User: What surface of the T9SS type A sorting domain-containing protein from Aquiflexum lacus does this antibody Fv cover?
Target: REITMYRELPPGEILIYPNPGREESNILVQLSGPGKVEIRIFDATGRLVYEEKEKQEGSFVRNLDLRGLSAGMYQVIVNSGNEVMTGRLVKEE
Starting design: VH: EVQLVESGGGLVQPGGSLRLSCATSGYTFILYRMHWMRQAPGKGLEWVAGIDPFDGSTSYADSVKGRFTISVDKSKNTLYLQMNSLRAEDTAVYYCARERHSIGSGLSKKIDVWGQGTLVTVSS VL: DIQMTQSPSSLSASVGDRVTITCRASQDISKDLNWYQQKPGKAPKLLIYYTSNLQSGVPSRFSGSGSGTDYTLTISSLQPEDFATYYCQQAYSLPITFGAGTKVEIK

Folding the sequences together gives this model.
């Protein structure tokens, strides 16, 4: 079998890279099963700075352009109905 | 630097076929959704098809469903549009384009990079 | 499908004028609206995304506003290089749809 970094992520987990990110970062999501997925990202004060909702069958990726964000820490929350996955994104400079 | 370079346009008779290519470089291909757009001479912009190279999911404008096929070759970082059963109204400059998701002041899906375009002329 | 009705279809203005272009969606698009500039013989260039965010490298004389179904692009002081056609585009749902364009001619 050929394994990439994307395929080594266990179901029900996310990976955020590069982290810290400067101009961009990626959110890799390994769903445990198909479903309607909601991605929300909040800044350090709890303000929503990104939201999307899409139906997904399994693993997927989102490339994010970070140039609209202030430097700092952000909470990433991915909700697929039965499971909630979380991570931290650090924006540099 | 991000580059998108279309090729494969030309003159073709109605009912004919043509395959467009979009060679990409300067970024990680599978991380971005890609689209074909077109613009008939003297007219506005029209979306044709989209693909997510990560999982292969596709979407098509109603005007091209069943006739056009969008695809990728991930090993060559190349996007394709197979156009069959061509009609005069398919005459246009065809652009490949990259979708990006921006954050900050709200949710955004944008088309941040366009190729130079390739002309398809369908004429008897 | 979401229809984008753009007006005017064309306009002529002098250098230094304030120019306003409007775009109306057939349904609420939750500010998911982008603006593009296209010069003759060139590919479109992204100007503004998500109603009001300026793309990197775009001059500050360009601005956008709106909500719901009604959106505007404003050029605060028209320059000779702003001669172009401008398109709005909704990013709310597939199929992606564009306005018909507004051609801006410099007097």
């Amino acid at each position: 079998r050929e394994i990439t970094m994307y395929r080594e992520l266990p179901p029900g987990e996310i990976l955020i890279y590069p982290n810290p990110g400067r101009e961009e970062s990626n959110i890799l999501v390994q769903l445990s099963g198909p479903g309607k997925v909601e991605i929300r990202i909040f800044d350090a004060t709890g303000r929503l700075v990104y939201e999307e909702k899409e139906k997904q069958e399994g693993s997927f990726v989102r490339n994010l352009d970070l140039r609209g964000l202030s430097a700092g820490m952000y909470q990433v929350i991915v909700n697929s109905g039965n499971e909630v996955m979380t991570g931290r994104l650090v924006k540099e400079e | 630097e991000v580059q998108l370079v279309e090729s494969g346009g030309g003159l073709v008779q109605p009912g004919g076929s043509l395959r467009l290519s979009c060679a990409t470089s300067g970024y990680t291909f599978i991380l971005y959704r890609m689209h074909w757009m077109r613009q008939a001479p003297g007219k506005g912009l029209e979306w044709v098809a989209g693909i997510d190279p990560f999982d292969g999911s596709t979407s098509y404008a109603d005007s091209v469903k069943g006739r056009f096929t969008i695809s990728v070759d991930k090993s060559k970082n190349t996007l394709y549009l197979q156009m069959n059963s061509l009609r005069a109204e398919d005459t246009a400059v065809y652009y490949c384009a990259r979708e990006r998701h921006s954050i900050g002041s709200g949710l955004s899906k944008k088309i941040d990079v366009w190729g130079q375009g390739t002309l398809v002329t369908v004429s008897s | 499908d979401i229809q984008m009705t753009q007006s005017p279809s064309s306009l002529s203005a002098s250098v230094g004028d304030r120019v306003t272009i409007t775009c109306r969606a057939s349904q609420d698009i939750s500010k998911d609206l982008n603006w593009y500039q296209q010069k003759p013989g060139k590919a479109p260039k992204l100007l503004i995304y998500y109603t009001s965010n300026l793309q990197s490298g775009v001059p500050s004389r360009f601005s956008g506003s709106g909500s719901g179904t009604d959106y505007t692009l404003t050029i605060s002081s028209l320059q000779p290089e702003d001669f172009a056609t401008y398109y709005c585009q909704q990013a709310y749902s597939l199929p992606i749809t564009f306005g018909a364009g507004t051609k801006v001619e410099i007097k």

Expert: Mainly the strands around Y50 and N63, where charged side chains flank hydrophobic ones such as L64, L66 and L69. Antibody residues carry H: (heavy) or L: (light), target residues have no prefix, and each chain is numbered sequentially. All structures and binding effects here are computed, not measured.

User: H:L31 touches N26 and V61, H:F54 rests against Y6 and S59 through V61, and H:R100 forms a salt bridge with E24. How would you categorise H:L31→K + H:F54→I + H:R100→Y?

Expert: Strongly affinity-reducing, by prediction. The variant cannot be placed reliably, so contacts offer no explanation.

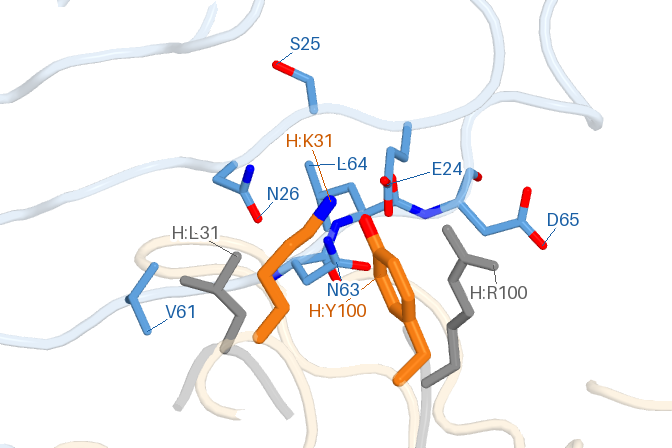
H:R100→Y and H:L31→K on the earlier pose near E24, N26 and V61, with old side chains gray, new ones orange and target residues blue. Dashes in these pictures mark polar contacts in a single prediction; some don't hold up in repeat predictions, and the text doesn't count them.

User: H:R33 pairs with E54, H:I103 sits among Y50, L64, L66 and L69, and H:G104 hydrogen-bonds to V49, backbone to backbone. What does H:R33→W + H:I103→L + H:G104→F do?

Expert: Predicted affinity falls sharply, and the pose is uncertain. Losing the salt bridge or crowding the glycine's position could each contribute.

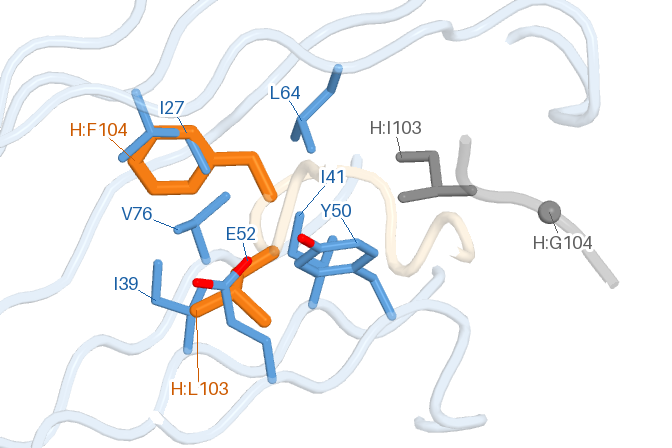
H:I103→L and H:G104→F on the earlier pose, beside I41, Y50 and L64.

User: H:S102 only grazes Y50 and D65. Is H:S102→N stronger, weaker or unchanged?

Expert: A weaker predicted binder, with no dependable pose. Perhaps this spot in CDR-H3 needs a small residue. The starting design remains the working design.

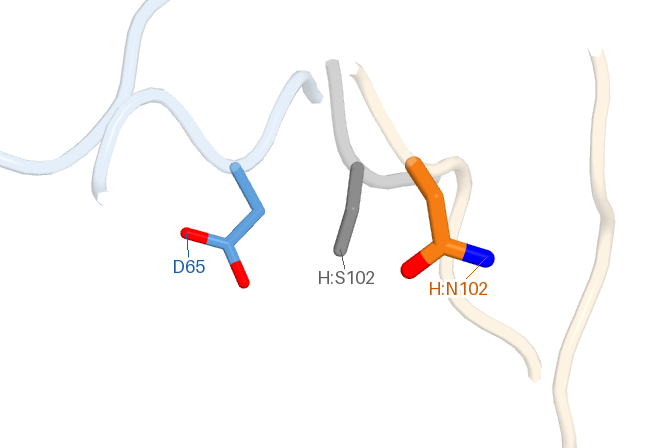
H:S102→N near D65.

User: H:L107, in the same loop, lies against Y50 and E51. Which category fits H:L107→Y?

Expert: Affinity-enhancing in the predictions. Tyrosine keeps those neighbours and adds V49, probably because its broad ring covers more of the strand. It joins the working design.

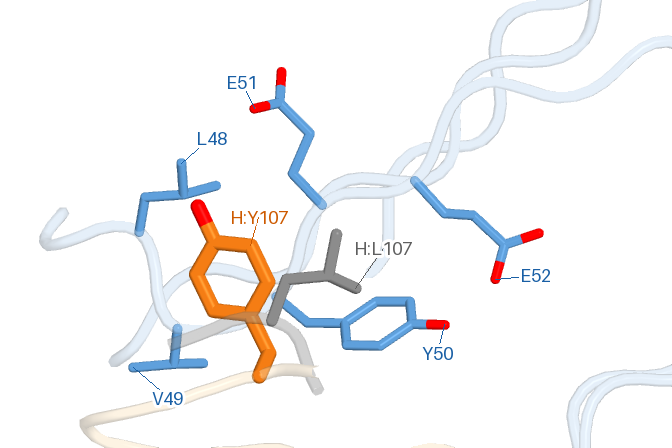
H:L107→Y beside V49, Y50 and E51.

User: H:Y32, in CDR-H1, hydrogen-bonds to E24 and N63. How does affinity respond to H:Y32→S?

Expert: Predicted affinity rises, and the edit is kept. Serine only brushes N63, while H:I103 loses its L64 contact and backbone bond to D65, so the contacts do not explain the gain.

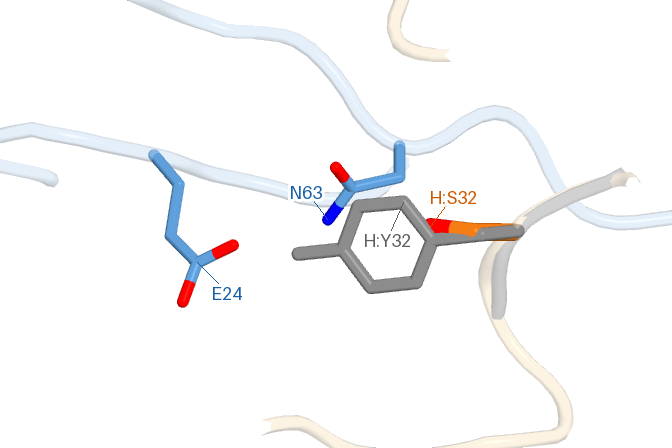
H:Y32→S near E24 and N63.

User: H:F54 and H:R100 retain their partners, and H:I103 now touches I41, V49, Y50, L66 and L69. Where do you sort H:F54→M + H:R100→T + H:I103→V?

Expert: A much weaker predicted binder. Methionine misses Y6 and S59, and threonine gives up E24 and N63, though valine restores the D65 backbone bond. The lost coverage may outweigh that repair.

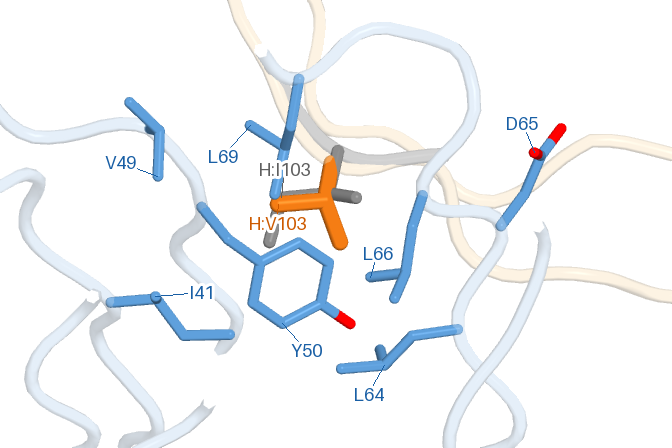
H:I103→V among Y50, L64, D65 and L69.

User: H:H101 bonds to Y50 and the D65 backbone, H:G104 bonds to V49, and L:S56 skims R67. Categorise H:H101→D + H:G104→R + L:S56→Q.

Expert: Predicted to be heavily affinity-reducing, without a trustworthy pose. Aspartate near the acidic E52 and E54 is one suspect, and bulk replacing glycine is another.

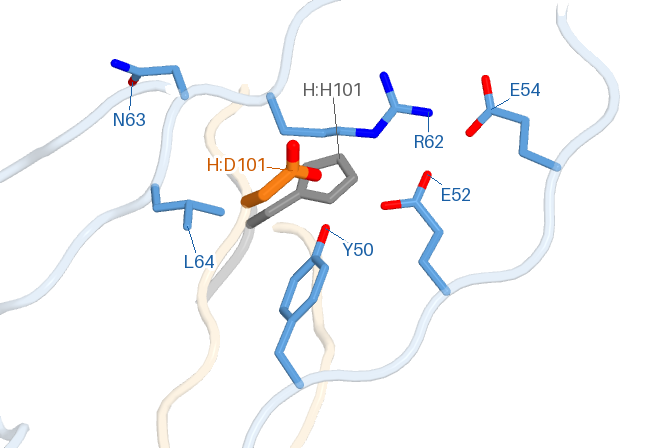
H:H101→D near Y50, E52, E54 and R62.

User: H:L31 meets N26 and V61, H:R100 pairs with E24 but lies near the like-charged R67, and H:I103 occupies the patch by Y50. Describe the effect of H:L31→N + H:R100→I + H:I103→V.

Expert: Predicted affinity rises, and all three carry forward. Asparagine adds a hydrogen bond to Y17, isoleucine lies along E24 and N63 through D65, and valine regains the D65 backbone bond. H:R98 takes over the E24 salt bridge, which may make H:R100 dispensable. This variant cannot apportion the credit.

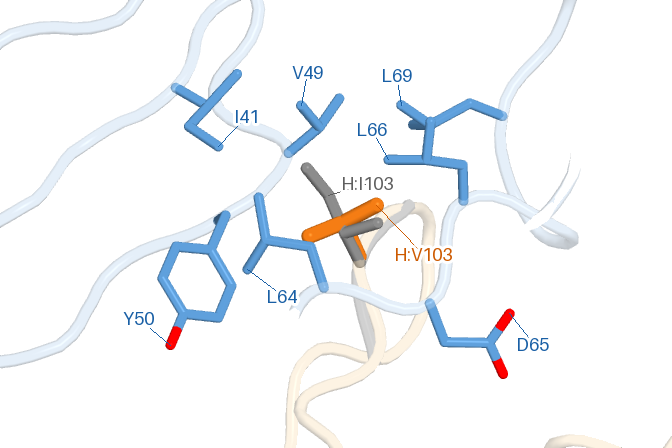
H:I103→V beside Y50, L64, D65 and L69.

User: H:D52 and H:S108 have no lasting target contact, and H:D55 grazes S59. Which bin takes H:D52→Q + H:D55→Y + H:S108→G?

Expert: Essentially no predicted change, so none is kept. Tyrosine bonds to Q30 and covers L28 and S59 through V61, but H:F54 loses S59 and F60, and the H:R98 salt bridge goes. Gains and losses plausibly cancel.

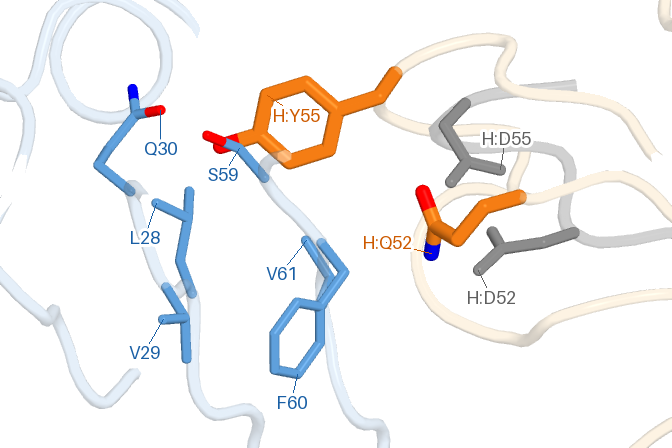
H:D55→Y and H:D52→Q near L28, Q30, F60 and V61.

User: H:N31 bonds to Y17, H:S102 brushes Y50 and D65, and H:G104 holds V49's backbone. How do you class H:N31→T + H:S102→L + H:G104→F?

Expert: Markedly affinity-reducing, as modelled. Phenylalanine reaches into the hydrophobic patch, but the pose shifts, and the bonds to Y17 and V49 disappear along with the H:R33 salt bridge. The added bulk may push the loop out of register.

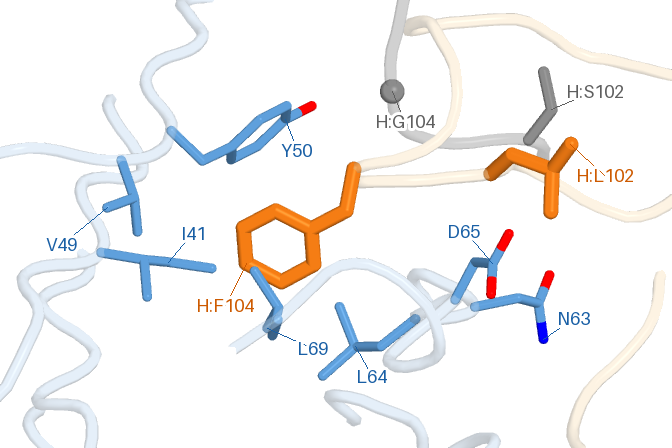
H:G104→F and H:S102→L near V49, Y50 and N63, with the old binder laid onto the new pose.

User: H:D52, L:D32 and L:A91 all lack steady target contacts. What happens with H:D52→Q + L:D32→Y + L:A91→V?

Expert: Predicted affinity rises, and the working design takes all three. Glutamine hydrogen-bonds to Q56 and R62, tyrosine just reaches E51, and valine stays clear. The new bonds may help, as may shedding negative charge near an acidic surface. Glutamine lacks those bonds in the earlier variant with H:D55→Y, so its value may depend on context.

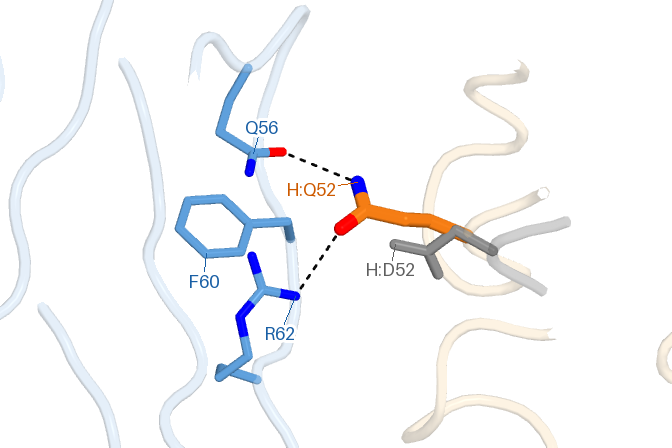
H:D52→Q beside Q56, F60 and R62.

User: H:D55 lightly touches G58 and S59. Is H:D55→G stronger, weaker or the same?

Expert: About the same in predicted binding, so aspartate stays. Glycine still grazes S59, suggesting that this side chain contributes little.

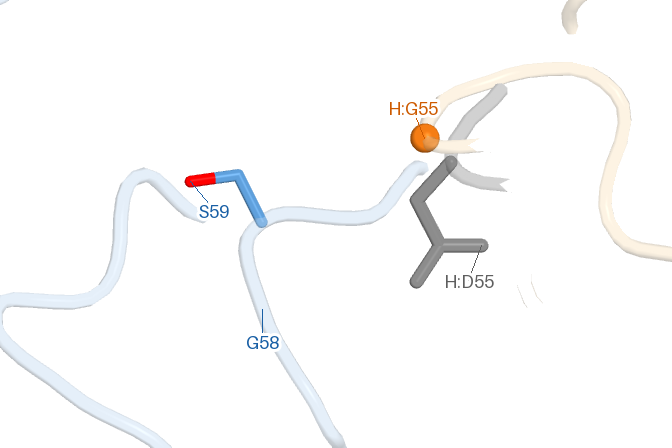
H:D55→G near G58 and S59.

User: H:T28 skims E2, H:S57 skims E57, and H:F54 contacts Y6, L28 and S59 through V61. Categorise H:T28→S + H:F54→P + H:S57→R.

Expert: Strongly affinity-reducing, by prediction. Arginine bonds to the S59 backbone, but proline retains only V61, the pose moves, and H:N31 loses Y17. Removing the aromatic ring is a likely contributor.

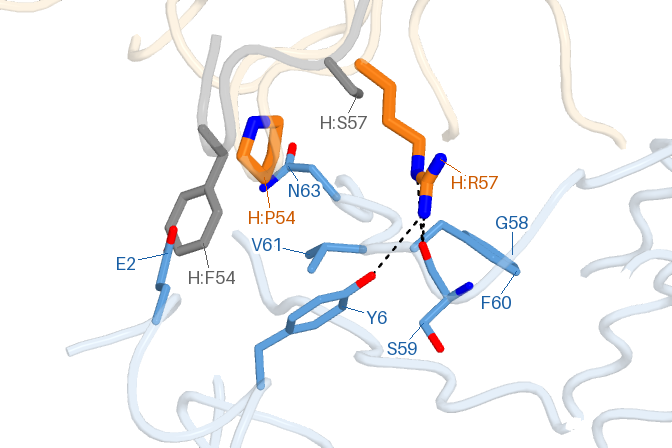
H:F54→P and H:S57→R near Y6, S59 and V61, with the old binder laid onto the new pose.

User: With H:N31 bonded to Y17, H:F54 against F60 and its neighbours, and H:G104 bonded to V49, what follows from H:N31→Y + H:F54→I + H:G104→R?

Expert: Predicted affinity falls steeply, and no reliable pose emerges. Three contact points change together, so none can be singled out.

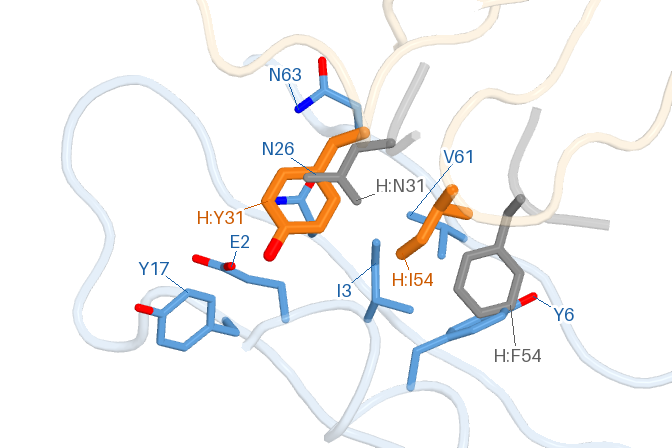
H:N31→Y and H:F54→I near Y6, Y17, N26 and V61.

User: H:N31 touches N26 and V61 besides bonding to Y17. Where does the reversion H:N31→L sort?

Expert: A weaker predicted binder, so asparagine stays. Leucine keeps N26 and V61 and reaches E2, but cannot hydrogen-bond to Y17, and H:Q52 loses its bonds too. This lone edit supports a real role for asparagine's amide.

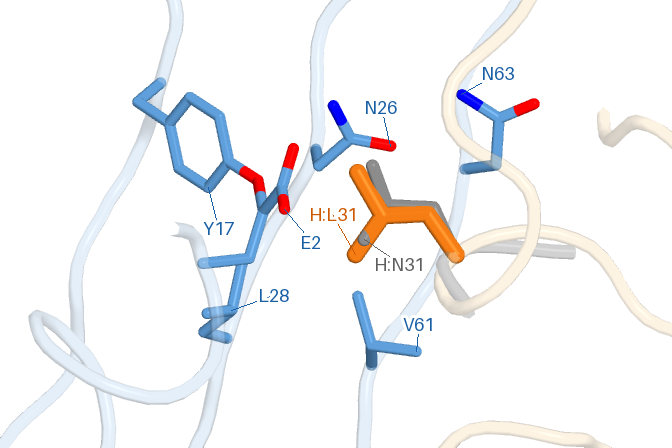
H:N31→L near E2, Y17, N26 and V61.

User: Which design comes out best, and what does this target want?

Expert: The best carries H:L31→N + H:Y32→S + H:D52→Q + H:R100→I + H:I103→V + H:L107→Y + L:D32→Y + L:A91→V. It is predicted to bind far better than the start, with a confidently modelled interface.
Final design: VH: EVQLVESGGGLVQPGGSLRLSCATSGYTFINSRMHWMRQAPGKGLEWVAGIQPFDGSTSYADSVKGRFTISVDKSKNTLYLQMNSLRAEDTAVYYCAREIHSVGSGYSKKIDVWGQGTLVTVSS VL: DIQMTQSPSSLSASVGDRVTITCRASQDISKYLNWYQQKPGKAPKLLIYYTSNLQSGVPSRFSGSGSGTDYTLTISSLQPEDFATYYCQQVYSLPITFGAGTKVEIK

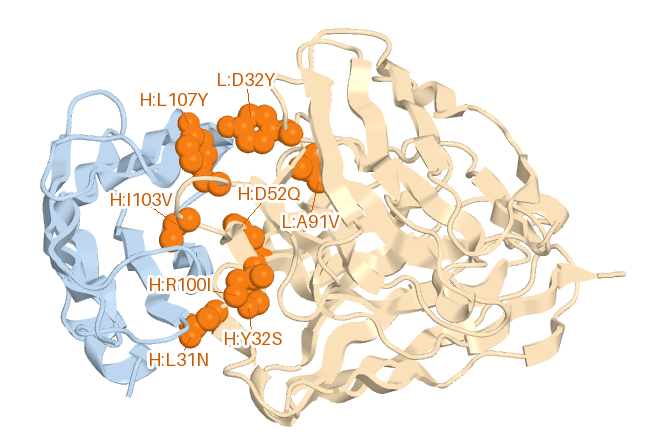
The whole final complex, target pale blue and binder pale orange, with changed side chains as orange spheres.

The predictions favor a CDR-H3 that pairs its backbone with the target's strands, through H:H101, H:V103 and H:G104 to N63, D65 and V49. Hydrophobic H:I100 and H:V103 cover the region around L64, while H:R33, H:R98, H:K109 and H:K110 supply positive partners for E54, E24 and D65.

Single edits support aromatic H:Y107 over V49 through E51, the amide of H:N31 facing Y17, and small serines at H:32 and H:102. H:Q52 offers a polar link to Q56 and R62, though its own share is unproven, and H:55 tolerates change.

Avoid replacing the H:F54 ring beside F60 and V61, or putting bulk at H:G104. Every variant doing either has much weaker predicted binding, although always with other edits alongside.